Biochemist: The target is a PA domain-containing protein from Actinomycetota: MASQALVGKVGTVITAIRGGERAGEVRLMLGGMAHYYLAYAATAIAAGAQILVINNRGARQIDVEPWPVEEGS

The starting antibody Fv is: VH: EVQLVQSGAEVKKPGSSVKVSCKASGGSFSIRYISWVRQAPGQGLEWMGAIVPKYNIINYAQKFQGRVTITADESTSTAYMELSSLRSEDTAVYYCARSYNGRSGLGYWGQGTLVTVSS VL: NFMLTQPHSVSESPGKTVTISCTRSSGSIGSDPVQWYQQRPGSAPTTVIYEDSKRPSGVPDRFSGSIDSSSNSASLTISGLKTEDEADYYCQSSNYLTNELIFGGGTKLTVL

Backbone model:
Amino acid sequence: MASQALVGKVGTVITAIRGGERAGEVRLMLGGMAHYYLAYAATAIAAGAQILVINNRGARQIDVEPWPVEEGS
Amino acid sequence: EVQLVQSGAEVKKPGSSVKVSCKASGGSFSIRYISWVRQAPGQGLEWMGAIVPKYNIINYAQKFQGRVTITADESTSTAYMELSSLRSEDTAVYYCARSYNGRSGLGYWGQGTLVTVSS
Amino acid sequence: NFMLTQPHSVSESPGKTVTISCTRSSGSIGSDPVQWYQQRPGSAPTTVIYEDSKRPSGVPDRFSGSIDSSSNSASLTISGLKTEDEADYYCQSSNYLTNELIFGGGTKLTVL
């Protein structure tokens, strides 16, 4: 069973996520250390965008959603 | 501007429950962390838990696990915190707070709701 | 969970500089971002520093935050101290393993 401890983490897209089953790559900072995951989303998400982890598929594969940045913060 | 407006003060008896509301306006609600933090008289800040409303992602502080329930209603942009089995030591001001862009920073705070538990 | 230890109180004269420490008891201070909150009597807290050293819009640049890994601590520094800075100050971090937010015990700043 894949651990769901990653659900709710916010991270950064490193390689654009193309949508569907076409993975990109995200970086999660966990304990001050960079961890990289293959990431899937319903829609495309550009490199540099923030994301919310909504599911851990296991084998360093996660499902993510956009985490919008607010202006002025 | 992001604003968080909380329900009014409450006086409760030991053993009862309280449900505090927090209505957000002026910014994102559904895909941000909404936290609940309390402060007993003369004491410091104590985190109770948080929710991301759209995905119903909920974390509770270990101390409150089993007694606290955090929910949200996206249609009214309102988060709720319910604390059960109240004791006198639960007398405190209860705050809601919304994160900035990350999950750990609390950028916007409600005005607070005083809950008094008296026998 | 770890603890964040702050001095109970600090005091300093107007125009001077004060530093409030926040020491983490276990694990590295650098593991999770540190925030600082100001709370005046009878008011909700407001954020003066987030993500170690960033200031929200509207917070004067005389407020600064820093991390010192050798002492495993964060610091809030307030220069050009004003009487309006008299308040309680809380540091806050998180435990990425448990997803809990952890507050320091708070520091009462008196401006004499």
């Amino acid at each position: 069973m894949a651990s769901q401890a990653l659900v709710g983490k916010v991270g950064t897209v490193i390689t654009a996520i193309r949508g569907g089953e076409r993975a990109g790559e995200v970086r999660l900072m966990l304990g001050g250390m960079a961890h990289y995951y293959l990431a899937y989303a319903a829609t495309a998400i550009a490199a540099g965008a923030q994301i919310l982890v909504i599911n851990n598929r296991g084998a360093r594969q996660i499902d993510v959603e956009p985490w919008p940045v607010e202006e002025g913060s | 501007e992001v604003q968080l407006v909380q329900s009014g003060a409450e006086v409760k008896k030991p053993g009862s429950s309280v449900k505090v509301s927090c209505k957000a306006s002026g910014g994102s609600f559904s895909i941000r962390y909404i936290s609940w933090v309390r402060q007993a008289p003369g004491q410091g800040l104590e985190w109770m838990g948080a929710i991301v409303p759209k995905y119903n992602i909920i974390n509770y502080a270990q101390k409150f696990q089993g007694r606290v329930t955090i929910t949200a209603d996206e249609s009214t942009s309102t988060a709720y915190m319910e604390l059960s089995s109240l004791r006198s030591e639960d007398t405190a001001v209860y705050y809601c707070a919304r994160s900035y862009n990350g999950r750990s920073g609390l950028g916007y705070w409600g005005q607070g709701t005083l809950v008094t538990v008296s026998s | 969970n770890f603890m964040l230890t702050q001095p109970h109180s600090v005091s300093e004269s107007p125009g001077k500089t004060v530093t409030i420490s926040c020491t983490r008891s276990s694990g590295s201070i650098g593991s999770d971002p540190v925030q600082w909150y100001q709370q005046r009597p009878g008011s909700a807290p407001t954020t003066v520093i987030y993500e170690d050293s960033k200031r929200p819009s509207g917070v004067p640049d005389r407020f600064s935050g820093s991390i010192d890994s050798s002492s495993n601590s964060a610091s809030l520094t307030i220069s050009g101290l004003k009487t309006e800075d008299e308040a309680d100050y809380y540091c806050q971090s998180s435990n990425y393993l448990t997803n809990e937010l952890i507050f320091g015990g708070g520091t009462k700043l008196t401006v004499l």

Structural biologist: All structures here, and all verdicts on binding, are computed rather than measured.

Biochemist: Numbering each chain sequentially, the first round is heavy R32L. The arginine rests against target Trp67 and hydrogen-bonds to the Pro68 backbone. How does leucine do?

Structural biologist: It is predicted to weaken binding greatly. Leucine still touches Trp67, but its side chain cannot make the hydrogen bond. Heavy Asn101 also loses its bonds to target Trp67 and Glu70, so the arginine probably helps position this whole stretch.

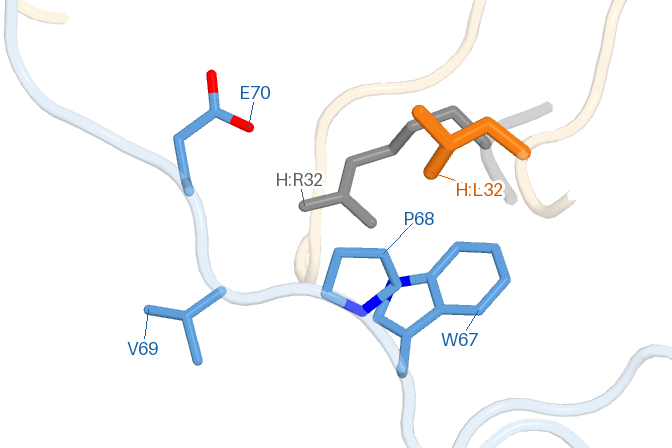
Heavy R32L beside target Trp67 and Pro68, with the old side chain gray, the new one orange and target residues blue. These views use one predicted model apiece and draw its polar contacts as dashes; the text counts only contacts that most of the models share.

Biochemist: What about heavy I31Y with heavy Y55N? Ile31 touches target Trp67 and Pro68, while Tyr55 lies against target Leu52, Ile54 and Glu65 and hydrogen-bonds to that glutamate.

Structural biologist: The pair scores above the start and becomes the best design so far. Tyr31 contacts Pro68, and Asn55 keeps the Glu65 bond but gives up the packing. Heavy Val52 now meets target Trp67, and light Asn99 bonds to the target Ala5 backbone. This round alone cannot credit either mutation.

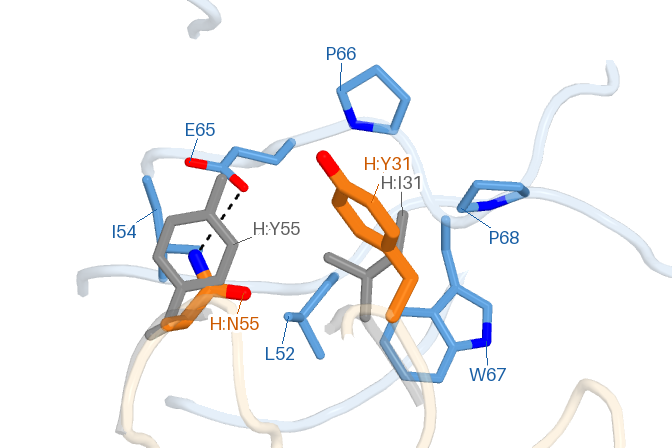
Heavy I31Y and Y55N with target Leu52, Ile54, Glu65, Trp67 and Pro68.

Biochemist: On that background come heavy Y31N and R98S, replacing the ring on target Pro68 and the arginine that forms a salt bridge with target Glu70.

Structural biologist: Together they are predicted to impair binding severely. Asn31 still touches Pro68, but Ser98 makes no lasting contact, and heavy Ser28, Arg32 and Asn101 lose hydrogen bonds to the same target loop. The missing salt bridge is a plausible cause, though either mutation could contribute.

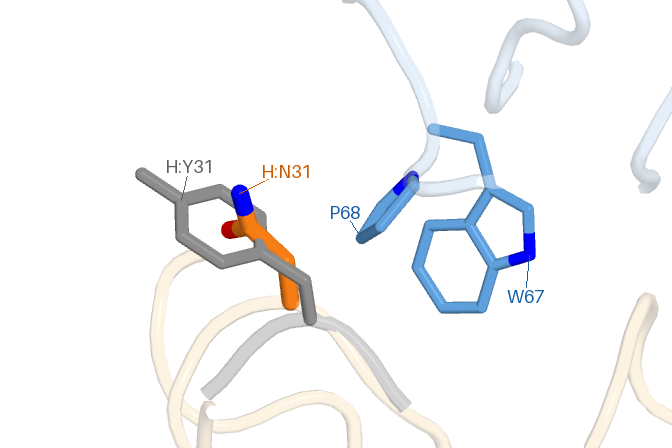
Heavy Y31N beside target Trp67 and Pro68.

Biochemist: Light Tyr96 leans on target Leu30 and Gly31, and its backbone bonds to target Lys9. What does Y96E do?

Structural biologist: It scores below the best design so far. Glutamate keeps the backbone bond and adds a salt bridge to Lys9, but the packing disappears. The charge pair apparently does not repay the loss of the ring.

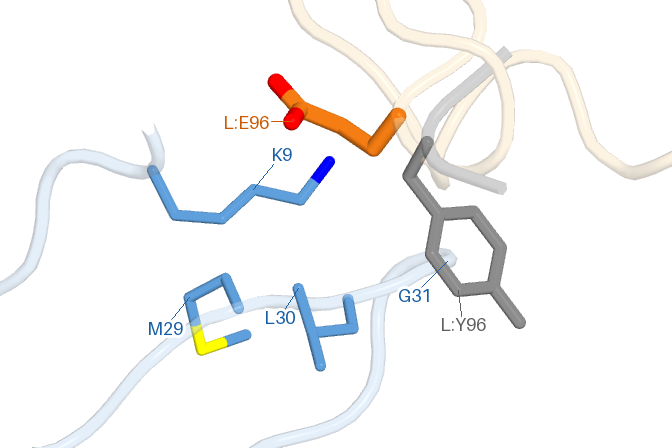
Light Y96E with target Lys9, Leu30 and Gly31.

Biochemist: And heavy R32A, at the arginine that contacts target Trp67 and the Pro68 backbone?

Structural biologist: That variant is predicted to bind far worse. It has no reliable placement on the target, so I cannot describe its contacts. Taken with leucine, it suggests that arginine's reach and polar tip matter here.

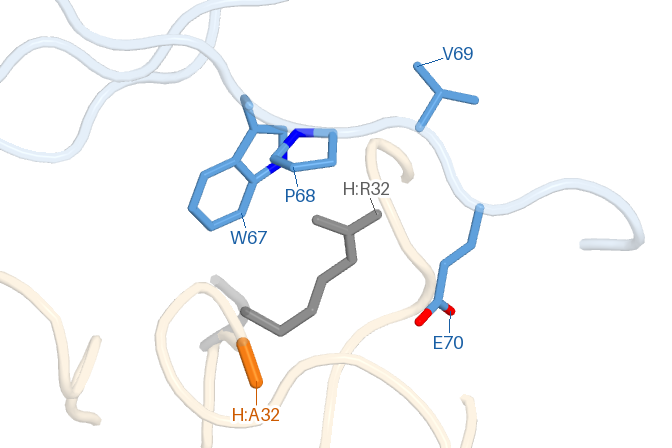
Heavy R32A, laid onto the earlier design's pose, near target Trp67 and Pro68.

Biochemist: This round pairs heavy Y31I with heavy N101H. Tyr31 touches target Pro68. Asn101 sits against target Val69, bonds through its own backbone to Trp67, and bonds to the Glu70 backbone.

Structural biologist: The pair scores far below the best design so far. Ile31 keeps the Pro68 contact, while His101 only grazes target Gln50. Losing the asparagine's bonds probably hurts, but the two effects cannot be separated.

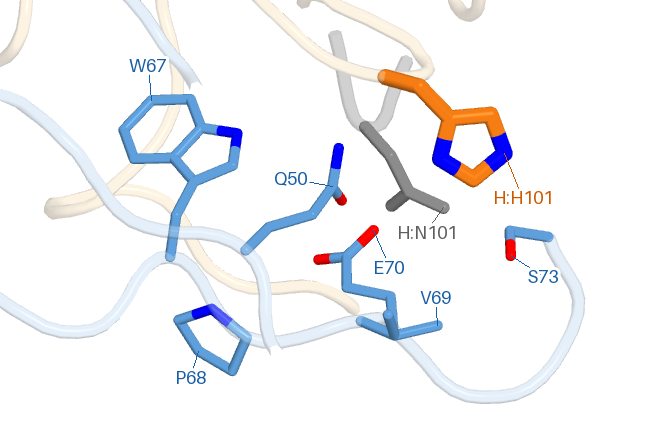
Heavy N101H with target Gln50, Trp67, Val69 and Glu70.

Biochemist: Light Ser31 touches target Gly31 and shares a backbone-to-backbone hydrogen bond with target Gly32. How does S31N fare?

Structural biologist: It is predicted to weaken binding. Asparagine retains both interactions and even adds a backbone bond to target Gly31, so the contacts do not explain the result.

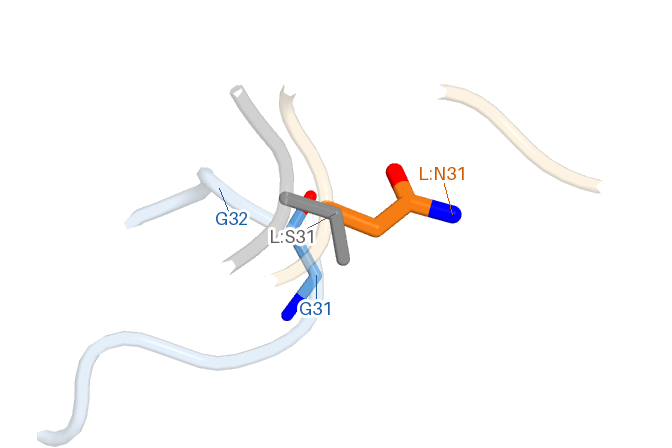
Light S31N beside target Gly31 and Gly32.

Biochemist: What about heavy N101L, replacing the asparagine that engages target Trp67, Val69 and Glu70?

Structural biologist: Predicted binding is worse. Leucine keeps the backbone bond to Trp67 and settles against that residue and target Gln50, but loses the Val69 contact and the Glu70 bond. Nonpolar packing seems a poor substitute for the amide's hydrogen bond.

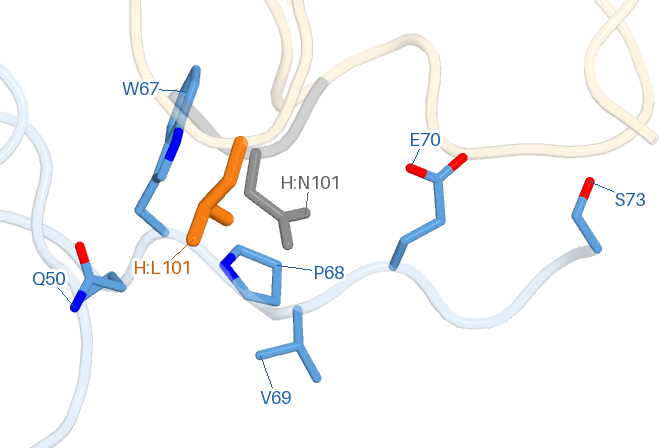
Heavy N101L among target Gln50, Trp67, Val69 and Glu70.

Biochemist: Heavy N101K puts a positive charge at that same position along target Trp67, Val69 and Glu70. What happens?

Structural biologist: It is predicted to impair binding sharply, and the modelled complex is too uncertain to read. Although Glu70 is acidic, the asparagine bonds to its backbone, a geometry that a long lysine may be unable to reproduce.

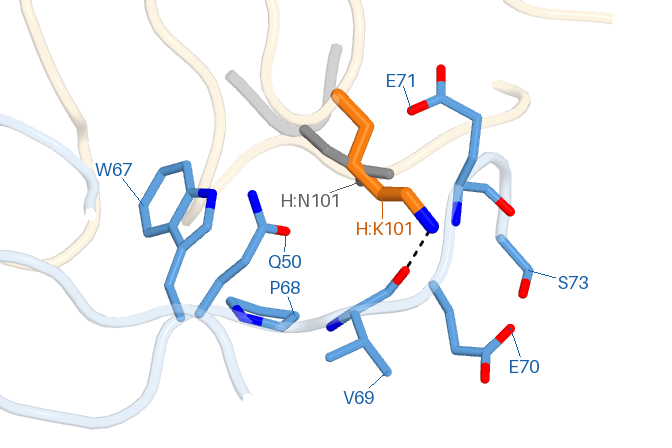
Heavy N101K with target Trp67, Val69, Glu70 and Glu71.

Biochemist: Now take heavy R98N with heavy N101D. These replace the salt bridge partner of target Glu70 and the amide bonded to its backbone.

Structural biologist: This variant scores far below the best design so far, with no trustworthy binding arrangement. Removing a positive charge and adding a negative one near Glu70 could create repulsion, though neither mutation is tested alone.

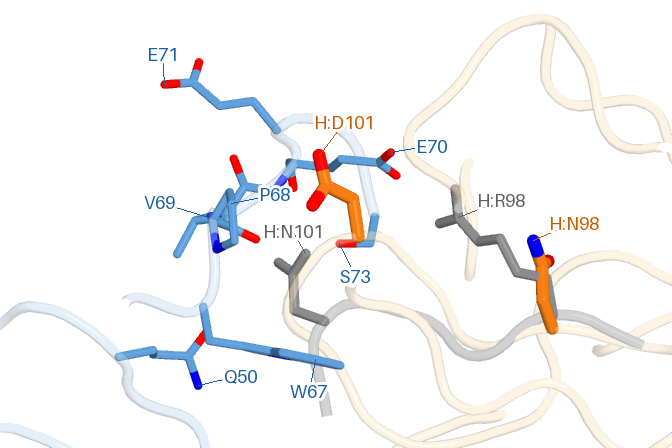
Heavy R98N and N101D, laid onto the earlier design's pose, near target Trp67, Val69 and Glu70.

Biochemist: And heavy R32W with heavy R98N? The first arginine contacts target Trp67 and Pro68, and the second pairs with target Glu70.

Structural biologist: Predicted binding is much weaker, and again the complex cannot be placed with confidence. I would infer that the target loop depends on polar contacts from one or both arginines.

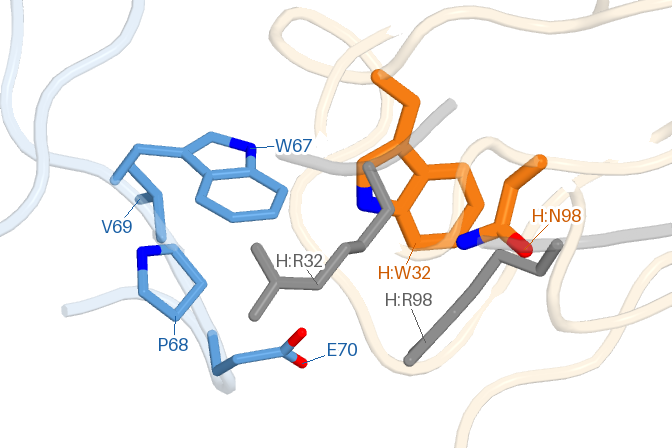
Heavy R32W and R98N with target Trp67, Pro68 and Glu70.

Biochemist: In the best design so far, heavy Ile57 nestles against target Val7, Gly8 and Leu52. What does I57F give?

Structural biologist: A design predicted to bind far worse. Phenylalanine still meets Val7 and Gly8 but loses Leu52. Both side chains are hydrophobic, so shape is the likely issue, with a branched chain fitting better than a large flat ring.

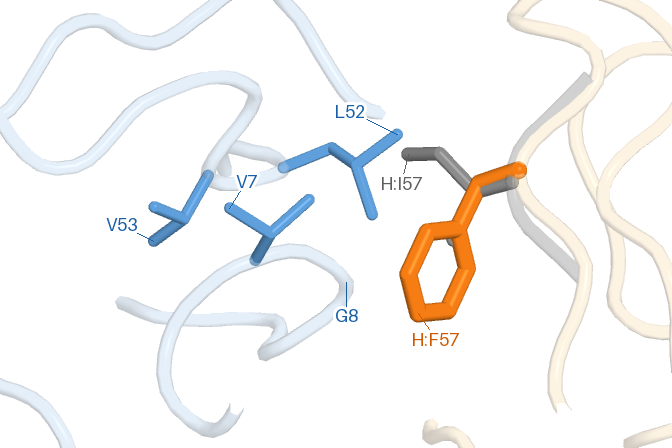
Heavy I57F beside target Val7, Gly8 and Leu52.

Biochemist: How about heavy N101W, an indole where the asparagine meets target Trp67, Val69 and Glu70?

Structural biologist: It scores below the best design so far. Tryptophan merely brushes target Gln50 and Trp67, and heavy Tyr33 loses its own Trp67 contact. As with the other replacements, the site seems to prefer a small, neutral amide.

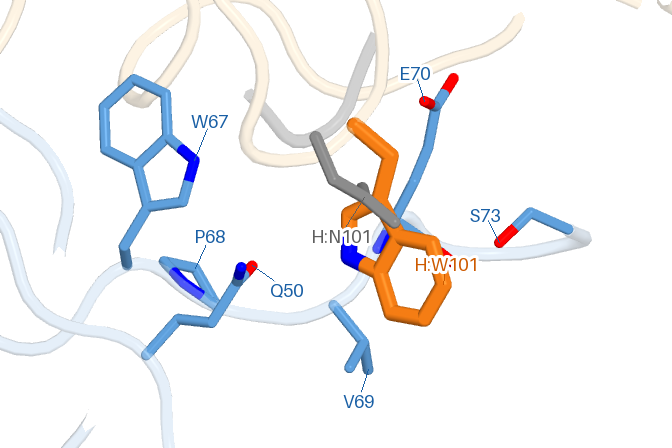
Heavy N101W with target Gln50, Trp67, Val69 and Glu70.

Biochemist: Heavy Asn55 hydrogen-bonds to target Glu65. What does N55Y, a return to the starting residue, do?

Structural biologist: It is predicted to improve binding and is carried forward. The ring covers target Leu52, Ile54 and Glu65 without that hydrogen bond, so packing appears to count for more here. This design differs from the start only by heavy I31Y, which credits the earlier gain to that mutation.

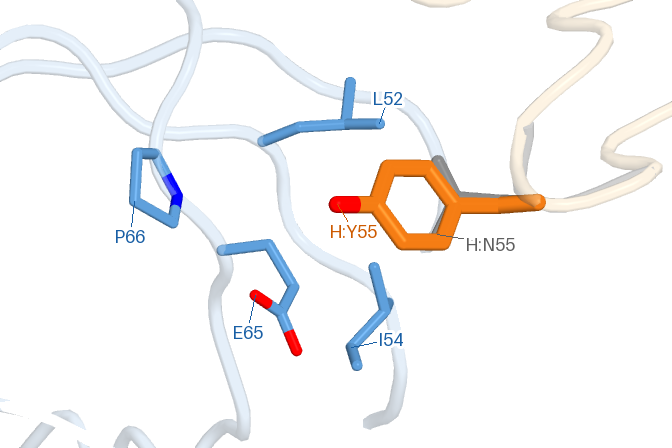
Heavy N55Y beside target Leu52, Ile54 and Glu65.

Biochemist: Heavy Arg103 makes only glancing contact with target Gly8 and Val10. How does R103E compare?

Structural biologist: It is predicted to strengthen binding and becomes the best design so far. Glutamate lies against target Lys9 and Val10 and hydrogen-bonds to the Val10 backbone. In the starting model the arginine sits close to Lys9, so relief of charge repulsion may also help, although no salt bridge appears.

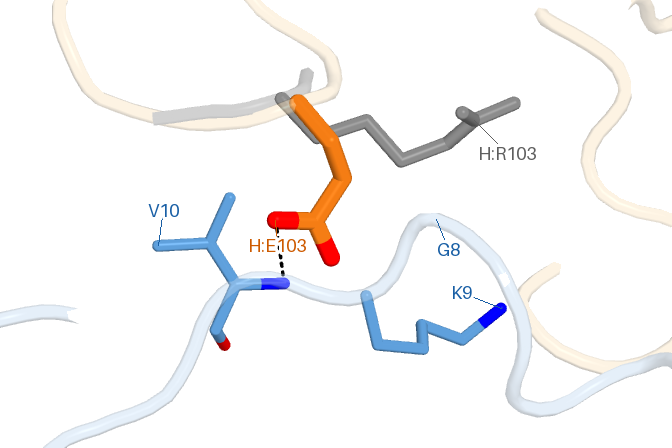
Heavy R103E with target Gly8, Lys9 and Val10.

Biochemist: Which design comes out best overall?

Structural biologist: The one carrying heavy I31Y and R103E, which scores far above the start and has a confidently predicted interface: VH: EVQLVQSGAEVKKPGSSVKVSCKASGGSFSYRYISWVRQAPGQGLEWMGAIVPKYNIINYAQKFQGRVTITADESTSTAYMELSSLRSEDTAVYYCARSYNGESGLGYWGQGTLVTVSS VL: NFMLTQPHSVSESPGKTVTISCTRSSGSIGSDPVQWYQQRPGSAPTTVIYEDSKRPSGVPDRFSGSIDSSSNSASLTISGLKTEDEADYYCQSSNYLTNELIFGGGTKLTVL

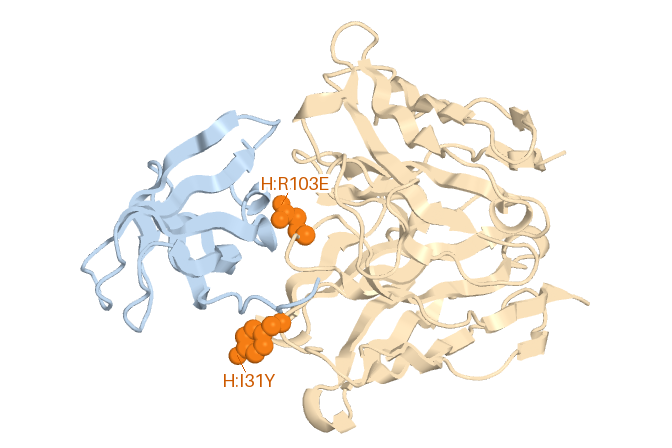
The whole final complex, with the target pale blue, the binder pale orange and the side chains that differ from the start as orange spheres.

Biochemist: So what does this target want from a binder?

Structural biologist: Along the target loop from Trp67 to Glu70, the predictions favor packing combined with well-placed polar groups. That means tyrosine at heavy 31 against Trp67 and Pro68, arginine at heavy 32 reaching the Pro68 backbone, and asparagine at heavy 101 bonding to the Glu70 backbone. They also seem to favor heavy Arg98 for its salt bridge, though it is only ever changed alongside another residue.

Elsewhere they favor an aromatic ring at heavy 55 over target Leu52 and Ile54, branched isoleucine at heavy 57 by target Val7 and Gly8, and glutamate at heavy 103 beside target Lys9. Light Tyr96 and the small light Ser31 suit the target stretch from Leu30 to Gly32.

They disfavor replacing heavy Arg32 or Asn101, putting a bulky ring at heavy 57, leaving a positive charge at heavy 103, and trading the tyrosine packing at heavy 55 or light 96 for a polar contact alone.